Substitutions in a two-helix minibinder against a SAM-dependent methyltransferase

The target is a SAM-dependent methyltransferase from Acetobacteraceae, one of a family of enzymes that move methyl groups from S-adenosylmethionine to other molecules. The sequence shown may be only one domain of it.

Target sequence: MTLCEPSAGEGALVDALLETPAASIMAVEKNAGRAALLAERYAGNPRVSARRGDWLDPDTARYDRIVMNPPYSSGQWIRNLLVAWERLAPGGRLVALVPNGPGAGPAGLKARAETLIRGAALVEDVPVGAFKAAGTMISTRIVVLDKPDGLA

The binder is a minibinder of 64 residues.

Starting design: MAFGRLDRQIFKAVFKVIIKEILREAAEDGDFDPEDVERDIEAVRKAADDILDKLEERERRRRR

In silico complex, binder last:
Amino acid sequence: MTLCEPSAGEGALVDALLETPAASIMAVEKNAGRAALLAERYAGNPRVSARRGDWLDPDTARYDRIVMNPPYSSGQWIRNLLVAWERLAPGGRLVALVPNGPGAGPAGLKARAETLIRGAALVEDVPVGAFKAAGTMISTRIVVLDKPDGLA
Amino acid sequence: MAFGRLDRQIFKAVFKVIIKEILREAAEDGDFDPEDVERDIEAVRKAADDILDKLEERERRRRR
């Protein structure tokens, strides 16, 4: 079973996902410096492939599971989410941390994301009391999207 | 697709990252109340269990 993390950042989520029985993890990172650090960090681990690249660039790869904590600024999470849905294999599952507020960007993309989330298997708010107390005020949801097996 | 052990562990991984972020923010702030931080961590763990229960119940209904 193949996993992908489209915005791996410093690798915190990759590290946690290595505790799962997943056969392979693809970690994608757009920033060249962070991508180089990720590649170096996981060079000795055959379960992790670190790829420098823009998740939004065309790609034919498909994944059984996509687990993502995309950048929230400037509505980037919307485009990242829509691309992840497209790259989800039939019968696959996408687990995403996304903000609760409206995203920036074209109304058509916002409407597509809204429609997709409305059909989610699960949408749950993240309890953020300590974040609020510490001055971090990001309202976040966990969204679970299941792609049908029969979607041709 | 049925909910499996991989999915359970994916959610544990996601919530582990959320907890790490809470701890990092508390350390950076320096004014945090440890009891409030522990309360939020326990709330996140409970939410994780609730999510897993909901997804498992959904999968049981589909199998019927």
């Amino acid at each position: 079973m193949t996993l992908c993390e489209p915005s791996a950042g410093e690798g915190a989520l990759v590290d946690a996902l290595l505790e799962t029985p997943a056969a392979s993890i693809m970690a994608v990172e757009k920033n060249a410096g962070r991508a180089a650090l990720l590649a170096e960090r996981y060079a000795g681990n055959p379960r992790v492939s670190a790829r420098r690249g823009d998740w939004l660039d065309p790609d034919t790869a498909r994944y059984d599971r996509i687990v993502m904590n995309p950048p929230y600024s400037s509505g980037q999470w919307i485009r990242n989410l829509l691309v992840a849905w497209e790259r989800l294999a039939p019968g696959g599952r996408l687990v995403a941390l996304v903000p609760n507020g409206p995203g920036a960007g074209p109304a058509g993309l916002k409407a597509r994301a809204e429609t997709l989330i409305r059909g989610a298997a699960l949408v749950e708010d993240v309890p953020v009391g300590a974040f609020k107390a510490a001055g971090t005020m990001i309202s976040t949801r966990i969204v679970v999207l299941d792609k049908p097996d029969g979607l041709a | 697709m049925a909910f499996g052990r991989l999915d359970r562990q994916i959610f544990k991984a996601v919530f582990k990252v959320i907890i790490k972020e809470i701890l990092r923010e508390a350390a950076e702030d320096g004014d945090f109340d440890p009891e409030d931080v522990e309360r939020d961590i326990e709330a996140v763990r409970k939410a994780a269990d609730d999510i897993l229960d909901k997804l498992e119940e959904r999968e049981r209904r589909r199998r019927r």

Structures and outcomes alike are computed, not measured: each design is judged on its modelled complex with the target and on how well that interface rates. Whether any of these designs really binds is unknown.

In the starting model, two binder helices lie against the target. Helix 1 supplies a nonpolar row, including Leu6, Ile10, Phe11, Val14, Phe15, Ile18 and Ile22, which meets target residues such as Leu17, Val67, Val95, Leu97, Ile142 and Phe131. Helix 2 rests Ala43, Val44 and Ala47 on target Pro127, and Ile51 and Leu55 on target Leu122. Charged pairs frame this core: binder Asp7 with target Arg65 and Arg93, Lys16 with Glu19, Lys54 with Glu124, and Glu59 with Arg93. Below, the parent sequence means the best design so far, and a design replaces it only when predicted to do better.

May I ask whether the p.Asp7His + p.Lys16Ala + p.Ile22Val + p.Glu59Met design binds the target less or more avidly than the parent sequence?
Prediction: Less avidly, by a wide margin, so the parent sequence stays. In the parent, Asp7, Lys16 and Glu59 each form a salt bridge with the target, and Ile22 on helix 1 rests on target Phe131. The new design is not placed reliably enough for its contacts to be read. Replacing three charged side chains that face opposite charges may contribute, but the four substitutions cannot be separated.

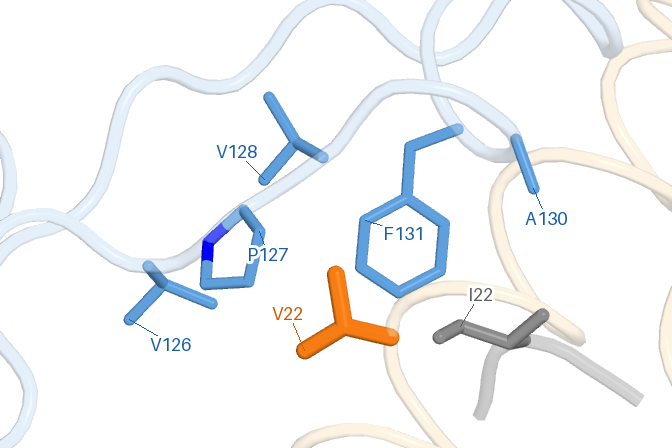
Close-up of p.Ile22Val laid onto the earlier design's pose, with the old side chain gray, the new one orange, and target Val126, Pro127, Val128, Ala130 and Phe131 blue. Each close-up shows one of several predicted models, with close polar atoms joined by dashes; the discussion ignores those that don't recur across predictions.

Does p.Lys16Leu + p.Glu25Met disrupt the binder's association with the target?
Prediction: No, association is about the same, and the parent sequence stays. On helix 1, Lys16 gives up its salt bridge with target Glu19, and Leu16 only grazes target Ala16. Further along, Met25 keeps Glu25's contact with target Phe131 and adds Thr136 and Met137. The extra nonpolar contact may offset the lost charge pair.

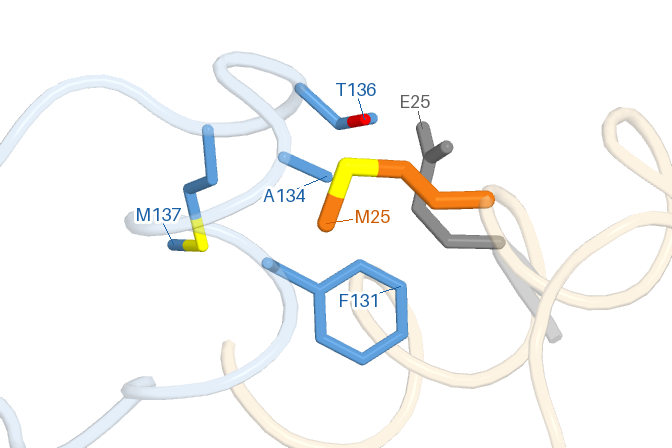
Close-up of p.Glu25Met with target Phe131, Ala134, Thr136 and Met137.

If we swap in the p.Phe3Trp + p.Arg58Val design, does the binder hold onto the target any differently?
Prediction: Not really; it holds about as before, and the parent sequence stays. In the loop before helix 1, Phe3 lightly touches target Arg93, and Trp3 lightly touches both Arg65 and Arg93. On helix 2, the side chain of Arg58 hydrogen-bonds to the backbone of target Ala121, whereas Val58 makes only slight contact there. Valine's nonpolar side chain cannot replace that bond, but its loss may be balanced by small gains elsewhere, such as Asp7 settling against Arg93.

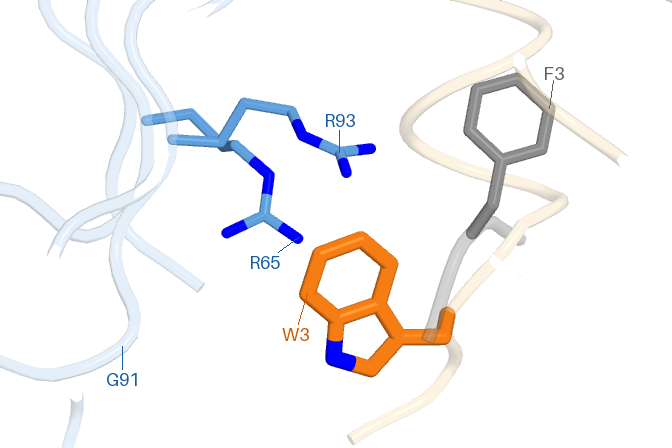
Close-up of p.Phe3Trp, the old binder laid onto the new pose, with target Arg65, Gly91 and Arg93.

May I ask whether the p.Val14Ile + p.Arg58Gln design binds less or more avidly than the parent sequence?
Prediction: About equally avidly, so the parent sequence stays. Val14, on helix 1, meets target Leu97; the larger Ile14 also reaches Val67 and Val95. Gln58 keeps the side-chain hydrogen bond to the backbone of target Ala121. Meanwhile, binder Glu59 loses its salt bridge with target Arg93, which may cancel what the extra nonpolar contact brings.

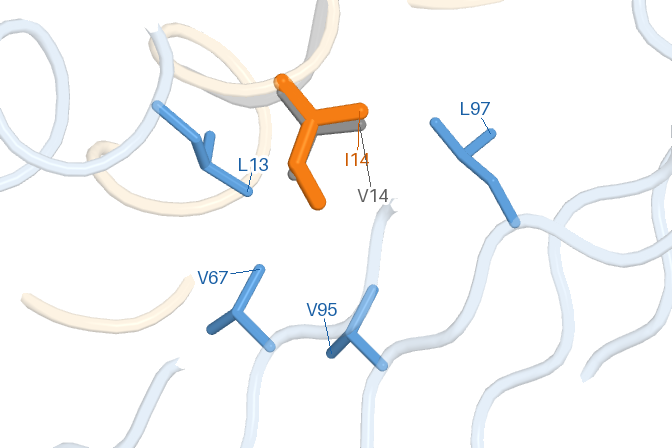
Close-up of p.Val14Ile with target Leu13, Val67, Val95 and Leu97.

Does p.Met1Val + p.Phe32Ala + p.Ala47Val disrupt the binder's association with the target?
Prediction: No, association is promoted, and all three substitutions carry forward into a new parent sequence. Met1, in the loop before helix 1, only brushes target Arg65 and Gly91. Val1 settles against Gly91, Gly92, Arg93 and Asp146, and its backbone hydrogen-bonds to Arg93, as does the backbone of Ala2. Phe32 has no steady contact and Ala32 has only a slight one with Phe131, while Val47 stays on Pro127. The fuller contact at the start of the chain may help, even though Glu59 loses its salt bridge with Arg93, but the three substitutions are not tested apart.

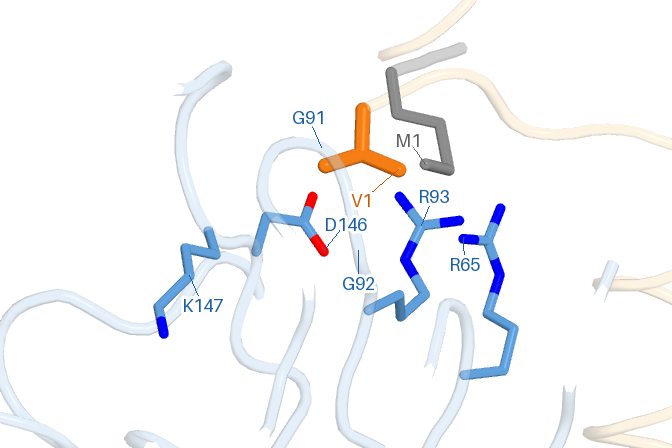
Close-up of p.Met1Val with target Arg65, Gly91, Gly92, Arg93, Asp146 and Lys147.

If we swap in the p.Ala13Val + p.Asp29Asn + p.Val37Phe + p.Ala43Met design, does the binder hold on any differently?
Prediction: Yes, it loses much of its hold, and the parent sequence stays. Yet most local contacts persist or grow. Val13 keeps target Ala16 and Leu17 and adds Leu13, the Asn29 side chain hydrogen-bonds to the backbone of Ala134, Phe37 meets Ala130, and Met43 remains on Pro127. The one listed loss is the backbone hydrogen bond from binder Ala2 to Arg93. These contacts do not explain so large a drop; crowding by three bulkier side chains is one possibility.

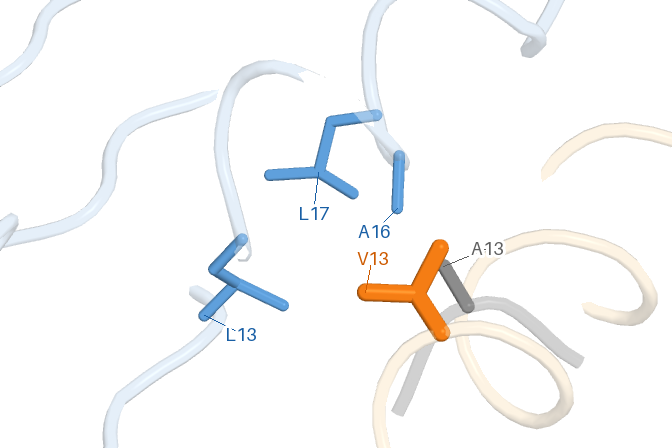
Close-up of p.Ala13Val with target Leu13, Ala16 and Leu17.

May I ask whether the p.Ala43Pro + p.Ile51Tyr design binds less or more avidly than the parent sequence?
Prediction: Far less avidly, so the parent sequence stays. Both positions are on helix 2. Pro43 keeps only a trace of Ala43's contact with target Pro127, and Tyr51 finds no steady partner where Ile51 met Leu122, Glu124 and Ile142. Val1 and Ala2 also lose contacts with Arg93. Tyrosine, bulkier and more polar than isoleucine, may fit this largely nonpolar patch poorly, though proline's share is unknown.

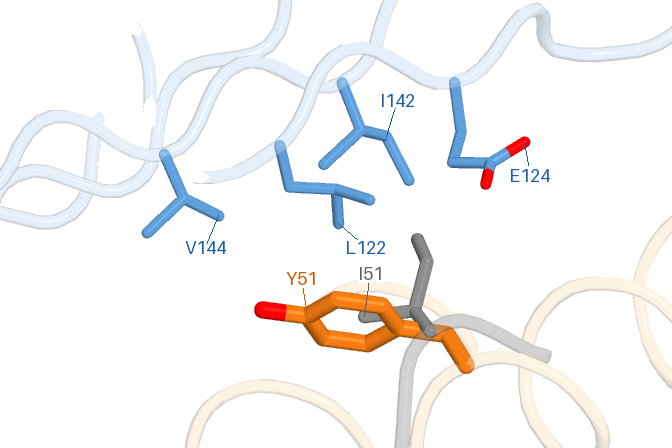
Close-up of p.Ile51Tyr with target Leu122, Glu124, Ile142 and Val144.

Does p.Asp40Leu + p.Asp50Arg disrupt the binder's association with the target?
Prediction: No, association is promoted, and both substitutions carry forward into a new parent sequence. On helix 2, the Asp40 side chain hydrogen-bonds to the backbone of target Gly129 and Ala130. Leu40 gives that up and rests on Pro127, Ala130 and Phe131 instead. Asp50 has no steady contact, whereas Arg50 forms a salt bridge with Glu124. Both changes plausibly suit their surroundings, one nonpolar and the other acidic, but their shares cannot be divided.

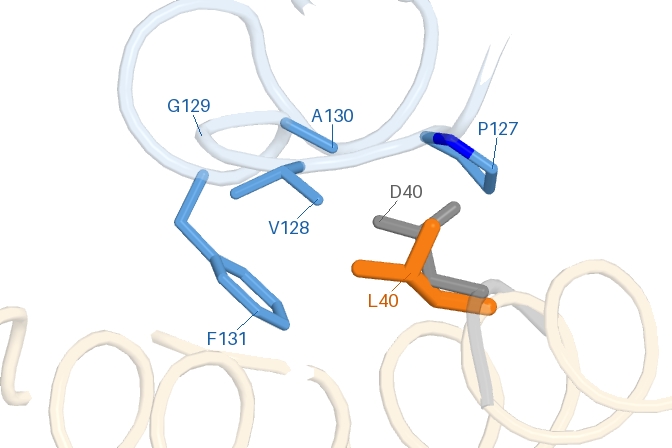
Close-up of p.Asp40Leu with target Pro127, Val128, Gly129, Ala130 and Phe131.

If we swap in the p.Val1Met + p.Leu6Ile + p.Ile10Met + p.Leu40Asn design, does the binder hold on any differently?
Prediction: Yes, it loses much of its hold, and the parent sequence stays. Binder Met1 abandons Gly91, Gly92, Arg93 and Asp146, and the Ala2 backbone loses its hydrogen bonds to Arg65 and Arg93. On helix 1, Ile6 keeps target Met1 and gains Leu3 but leaves Thr20, Pro21 and Ala22, while Met10 exchanges Leu17 for Val95. On helix 2, Asn40 only skims Val128, Gly129 and Phe131. Contact thins at several places at once, which may explain the drop without singling out one substitution.

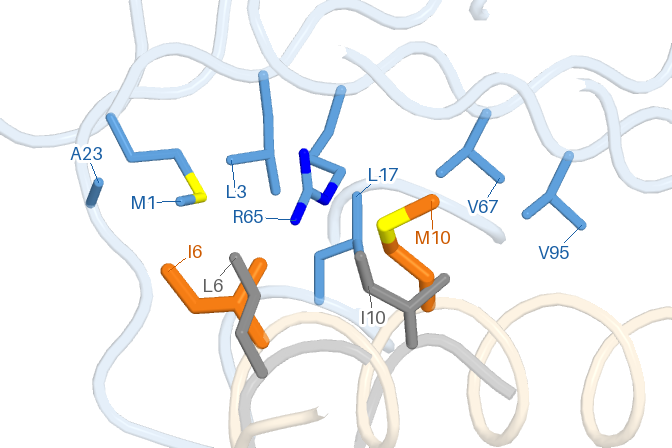
Close-up of p.Leu6Ile and p.Ile10Met with target Met1, Leu3, Leu17, Ala23, Arg65, Val67 and Val95.

May I ask whether the p.Ala2Pro + p.Phe11Gln + p.Ile18Thr design binds less or more avidly than the parent sequence?
Prediction: Less avidly, so the parent sequence stays. Pro2 has no steady contact, and the backbone hydrogen bonds that Ala2 made to target Arg65 and Arg93 are gone. On helix 1, Gln11 merely skims Val95, Ile142 and Val144, where Phe11 sat firmly on Val95 and Val144. Thr18 keeps Val126 and gains Val128 but leaves Leu97. Polar side chains at 11 and 18 may suit these nonpolar strands less well.

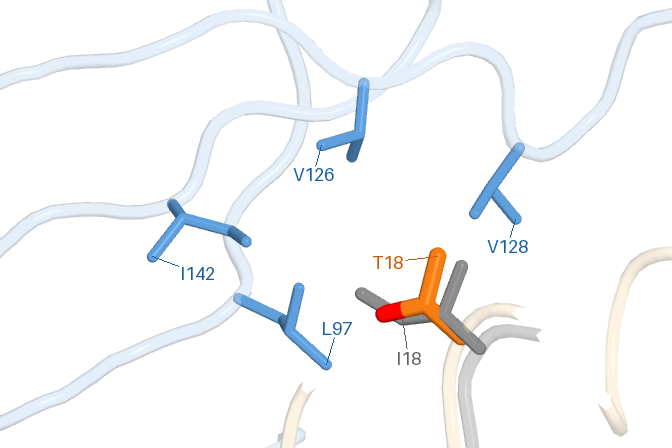
Close-up of p.Ile18Thr with target Leu97, Val126, Val128 and Ile142.

Does p.Ala2Arg + p.Asp7Ser + p.Leu55Phe disrupt the binder's association with the target?
Prediction: Yes, association is severely disrupted, and the parent sequence stays. In the parent, the Ala2 backbone hydrogen-bonds to target Arg65 and Arg93, Asp7 forms salt bridges with the same two arginines, and Leu55 on helix 2 rests on Leu122. The new design has no pose dependable enough to show what replaces them. Uncharged serine cannot pair with the arginines as aspartate does, which may matter, but the other two substitutions are not excluded.

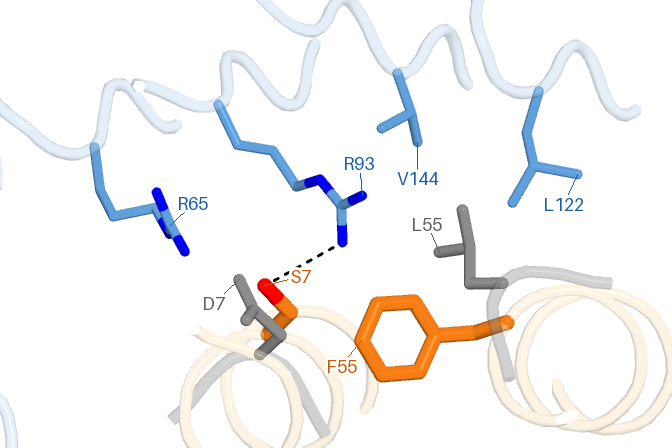
Close-up of p.Asp7Ser and p.Leu55Phe with target Arg65, Arg93, Leu122 and Val144.

If we swap in the p.Ile10Val + p.Leu40Trp + p.Lys54Tyr design, does the binder hold on any differently?
Prediction: Yes, it loses much of its hold, and the parent sequence stays. Val10, on helix 1, keeps target Leu17 but no longer reaches Arg65 or Val67. On helix 2, Trp40 keeps Pro127 and Phe131 and exchanges Ala130 for Gly129. Tyr54 stays on Leu122 and its side chain hydrogen-bonds to the backbone of Ala121, but the salt bridge from Lys54 to Glu124 is lost. The smaller side chain at 10 and the missing charge pair at 54 may both weaken the fit.

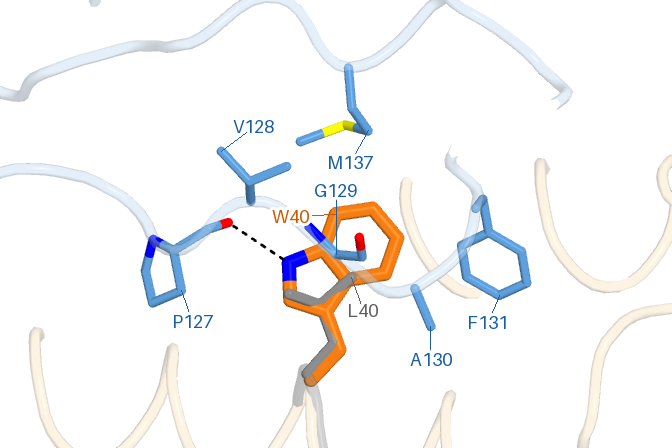
Close-up of p.Leu40Trp with target Pro127, Val128, Gly129, Ala130, Phe131 and Met137.

May I ask whether the p.Leu6Phe + p.Phe15Asn design binds less or more avidly than the parent sequence?
Prediction: Less avidly, so the parent sequence stays. Both positions are on helix 1. Phe6 keeps Leu6's contacts with target Met1, Thr20, Pro21 and Ala22 and adds Leu3 and Arg65. Asn15, however, has no steady contact where Phe15 met Ile142, and the Ala2 backbone loses its hydrogen bonds to Arg65 and Arg93. Polar asparagine may be a poor partner for Ile142, though Phe6 could also have a part in the decline.

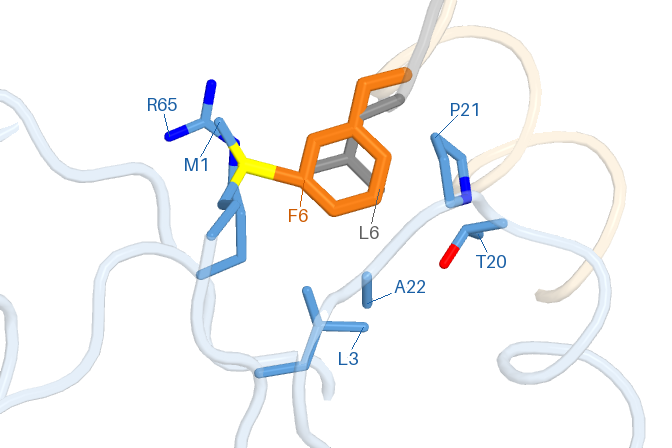
Close-up of p.Leu6Phe with target Met1, Leu3, Thr20, Pro21, Ala22 and Arg65.

Does p.Ala2Arg + p.Leu23Arg + p.Glu25Arg + p.Ile51Val disrupt the binder's association with the target?
Prediction: No, association is promoted, and all four substitutions carry forward into a new parent sequence. Arg2 keeps the backbone hydrogen bonds to target Arg65 and Arg93. Position 23, on helix 1, has no steady contact before or after. The Glu25 side chain hydrogen-bonds to the backbone of Gly129, while Arg25 lies against Phe131. On helix 2, Val51 keeps Leu122 and Glu124 but leaves Ile142. These modest changes do not clearly account for the gain.

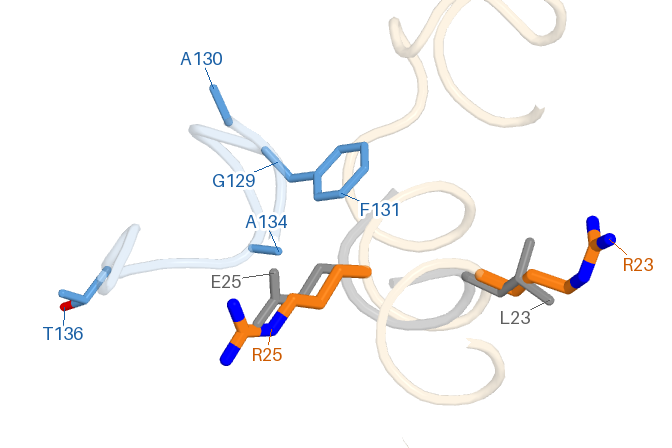
Close-up of p.Leu23Arg and p.Glu25Arg with target Gly129, Ala130, Phe131, Ala134 and Thr136.

If we swap in the p.Ala13Asp + p.Val14Ile + p.Ile22Met + p.Lys54Phe design, does the binder hold on any differently?
Prediction: Yes, it loses much of its hold, and the parent sequence stays. On helix 1, Asp13 still touches target Ala16 and Leu17 but brings a negative charge close to Glu19. Ile14 exchanges Leu97 for Val67 and Val95, and Met22 stays on Phe131. On helix 2, Phe54 keeps Leu122 but cannot form Lys54's salt bridge with Glu124. Less favorable charge at 13 and 54 is a plausible cause, though not an isolated one.

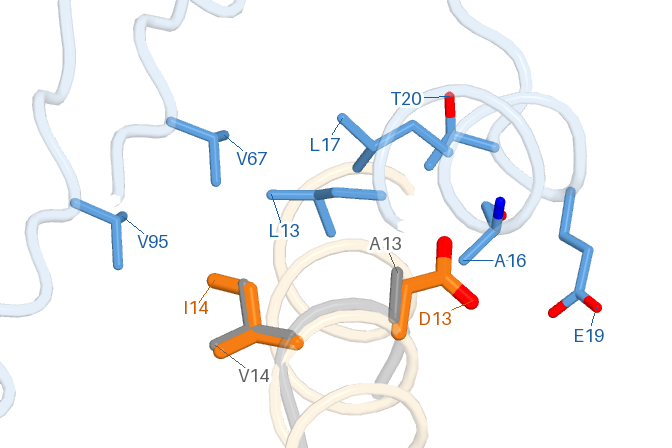
Close-up of p.Ala13Asp and p.Val14Ile with target Leu13, Ala16, Leu17, Glu19, Thr20, Val67 and Val95.

May I ask whether the p.Asp7Trp + p.Phe11Gln + p.Leu40Phe design binds less or more avidly than the parent sequence?
Prediction: Far less avidly, so the parent sequence stays. Trp7 still lies against target Arg65 and Arg93, but without a salt bridge. Gln11 only grazes Val95, losing Phe11's hold on Ile142 and Val144. Phe40 gains Val126, Gly129 and Ala130 but leaves Pro127. The whole binder shifts, and Val1 comes away from Gly91, Gly92 and Arg93. Losing the negative charge at 7 and the nonpolar ring at 11 may outweigh the new contacts at 40.

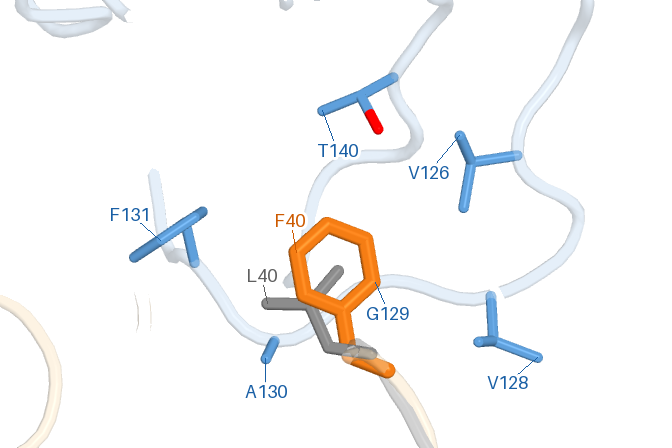
Close-up of p.Leu40Phe, the old binder laid onto the new pose, with target Val126, Val128, Gly129, Ala130, Phe131 and Thr140.

Does p.Arg5Gln + p.Val14Ile + p.Glu28Lys + p.Val51Met disrupt the binder's association with the target?
Prediction: Yes, association is disrupted, and the parent sequence stays. On helix 1, Gln5 loses Arg5's slight touch on target Pro21, Lys28 gains only a slight one on Ala133, and Ile14 makes glancing contacts in place of Val14's firm one with Leu97. On helix 2, Met51 keeps Leu122 and Glu124 and adds Ile142. Nearby, Ile10 leaves Leu17, Phe11 leaves Ile142, and the Arg2 backbone loses its hydrogen bond to Arg93. Looser contact along helix 1 may outweigh the gain at 51.

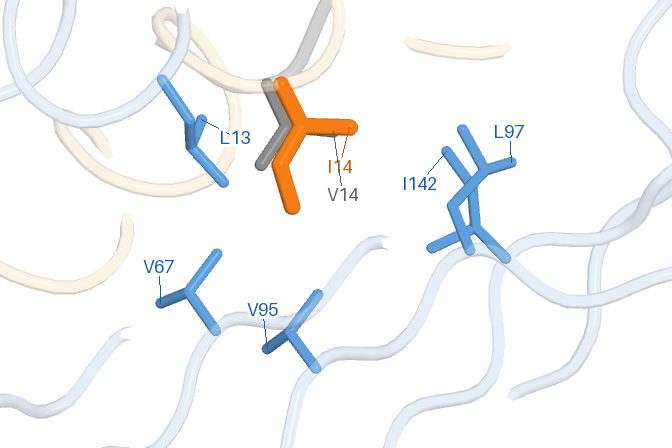
Close-up of p.Val14Ile with target Leu13, Val67, Val95, Leu97 and Ile142.

If we swap in the p.Val1Arg + p.Ile10Tyr design, does the binder hold on any differently?
Prediction: Yes, it loses much of its hold, and the parent sequence stays. Arg1 has no steady contact where Val1 met target Gly91, Gly92, Arg93 and Asp146, and the Arg2 backbone loses its hydrogen bonds to Arg65 and Arg93. Tyr10 keeps Ile10's contacts with Leu3, Leu17, Arg65 and Val67. A positive charge at position 1 may sit poorly near Arg93, although tyrosine at 10 could also contribute.

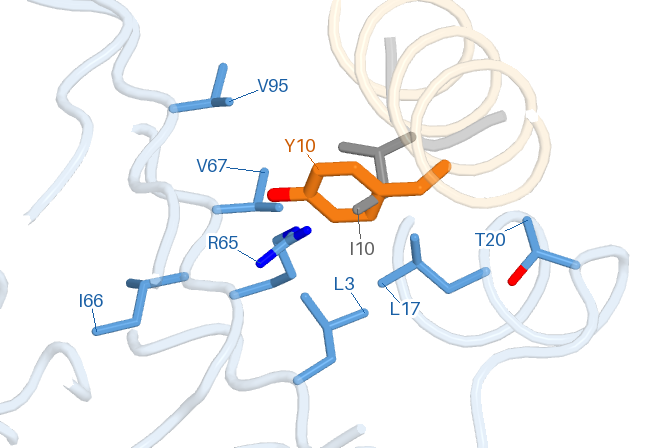
Close-up of p.Ile10Tyr with target Leu3, Leu17, Thr20, Arg65, Ile66, Val67 and Val95.

The best design overall is therefore the one that combines p.Met1Val, p.Ala2Arg, p.Leu23Arg, p.Glu25Arg, p.Phe32Ala, p.Asp40Leu, p.Ala47Val, p.Asp50Arg and p.Ile51Val. It is predicted to bind far better than the starting design, and its modelled interface is confident.

Best design: VRFGRLDRQIFKAVFKVIIKEIRRRAAEDGDADPEDVERLIEAVRKVADRVLDKLEERERRRRR

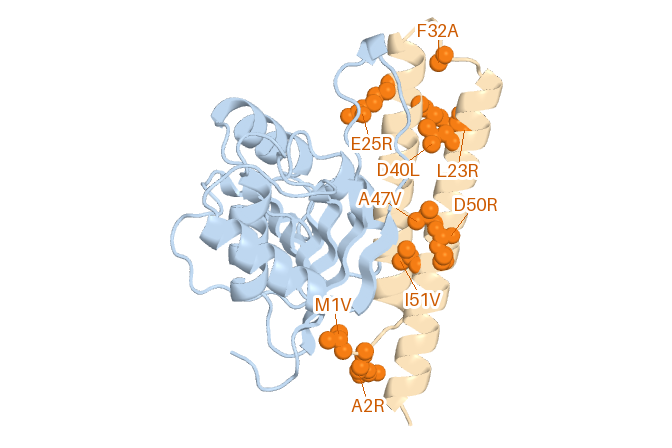
The whole final complex, with the target pale blue, the binder pale orange, and the side chains that differ from the start shown as orange spheres.

What does this target want from a binder? The predictions favor a nonpolar face on helix 1. Ile10, Phe11, Val14, Phe15 and Ile18 cover target Leu17, Val67, Val95, Leu97, Val126 and Ile142, and every design with a polar residue at 11, 15 or 18 fares worse. Size and shape seem to matter too: valine, methionine and tyrosine at 10 all appear in much weaker designs, and isoleucine at 14 never brings a gain.

At the start of the chain, the predictions favor a small nonpolar Val1 beside Gly91, Gly92 and Arg93, a residue at 2 whose backbone can hydrogen-bond to Arg65 and Arg93, and a negative Asp7 facing those arginines. Histidine, serine and tryptophan at 7 all occur in far weaker designs, though always with other substitutions.

On helix 2, they favor Leu40 near Pro127 and Phe131, a small residue such as Ala43 on Pro127, isoleucine or valine at 51 on Leu122, and positive charges at 50 and 54 facing Glu124. Asparagine, tryptophan and phenylalanine at 40 all come with large losses, again in company. Position 58 looks more forgiving, since valine and glutamine there each accompany no real change.

The things to avoid are polar residues against the nonpolar strands, negative charge near Glu19, positive charge at position 1 near Arg93, and the assumption that a bulkier side chain helps because it touches more. Most substitutions were tried in groups, so these lessons are leads to test one at a time.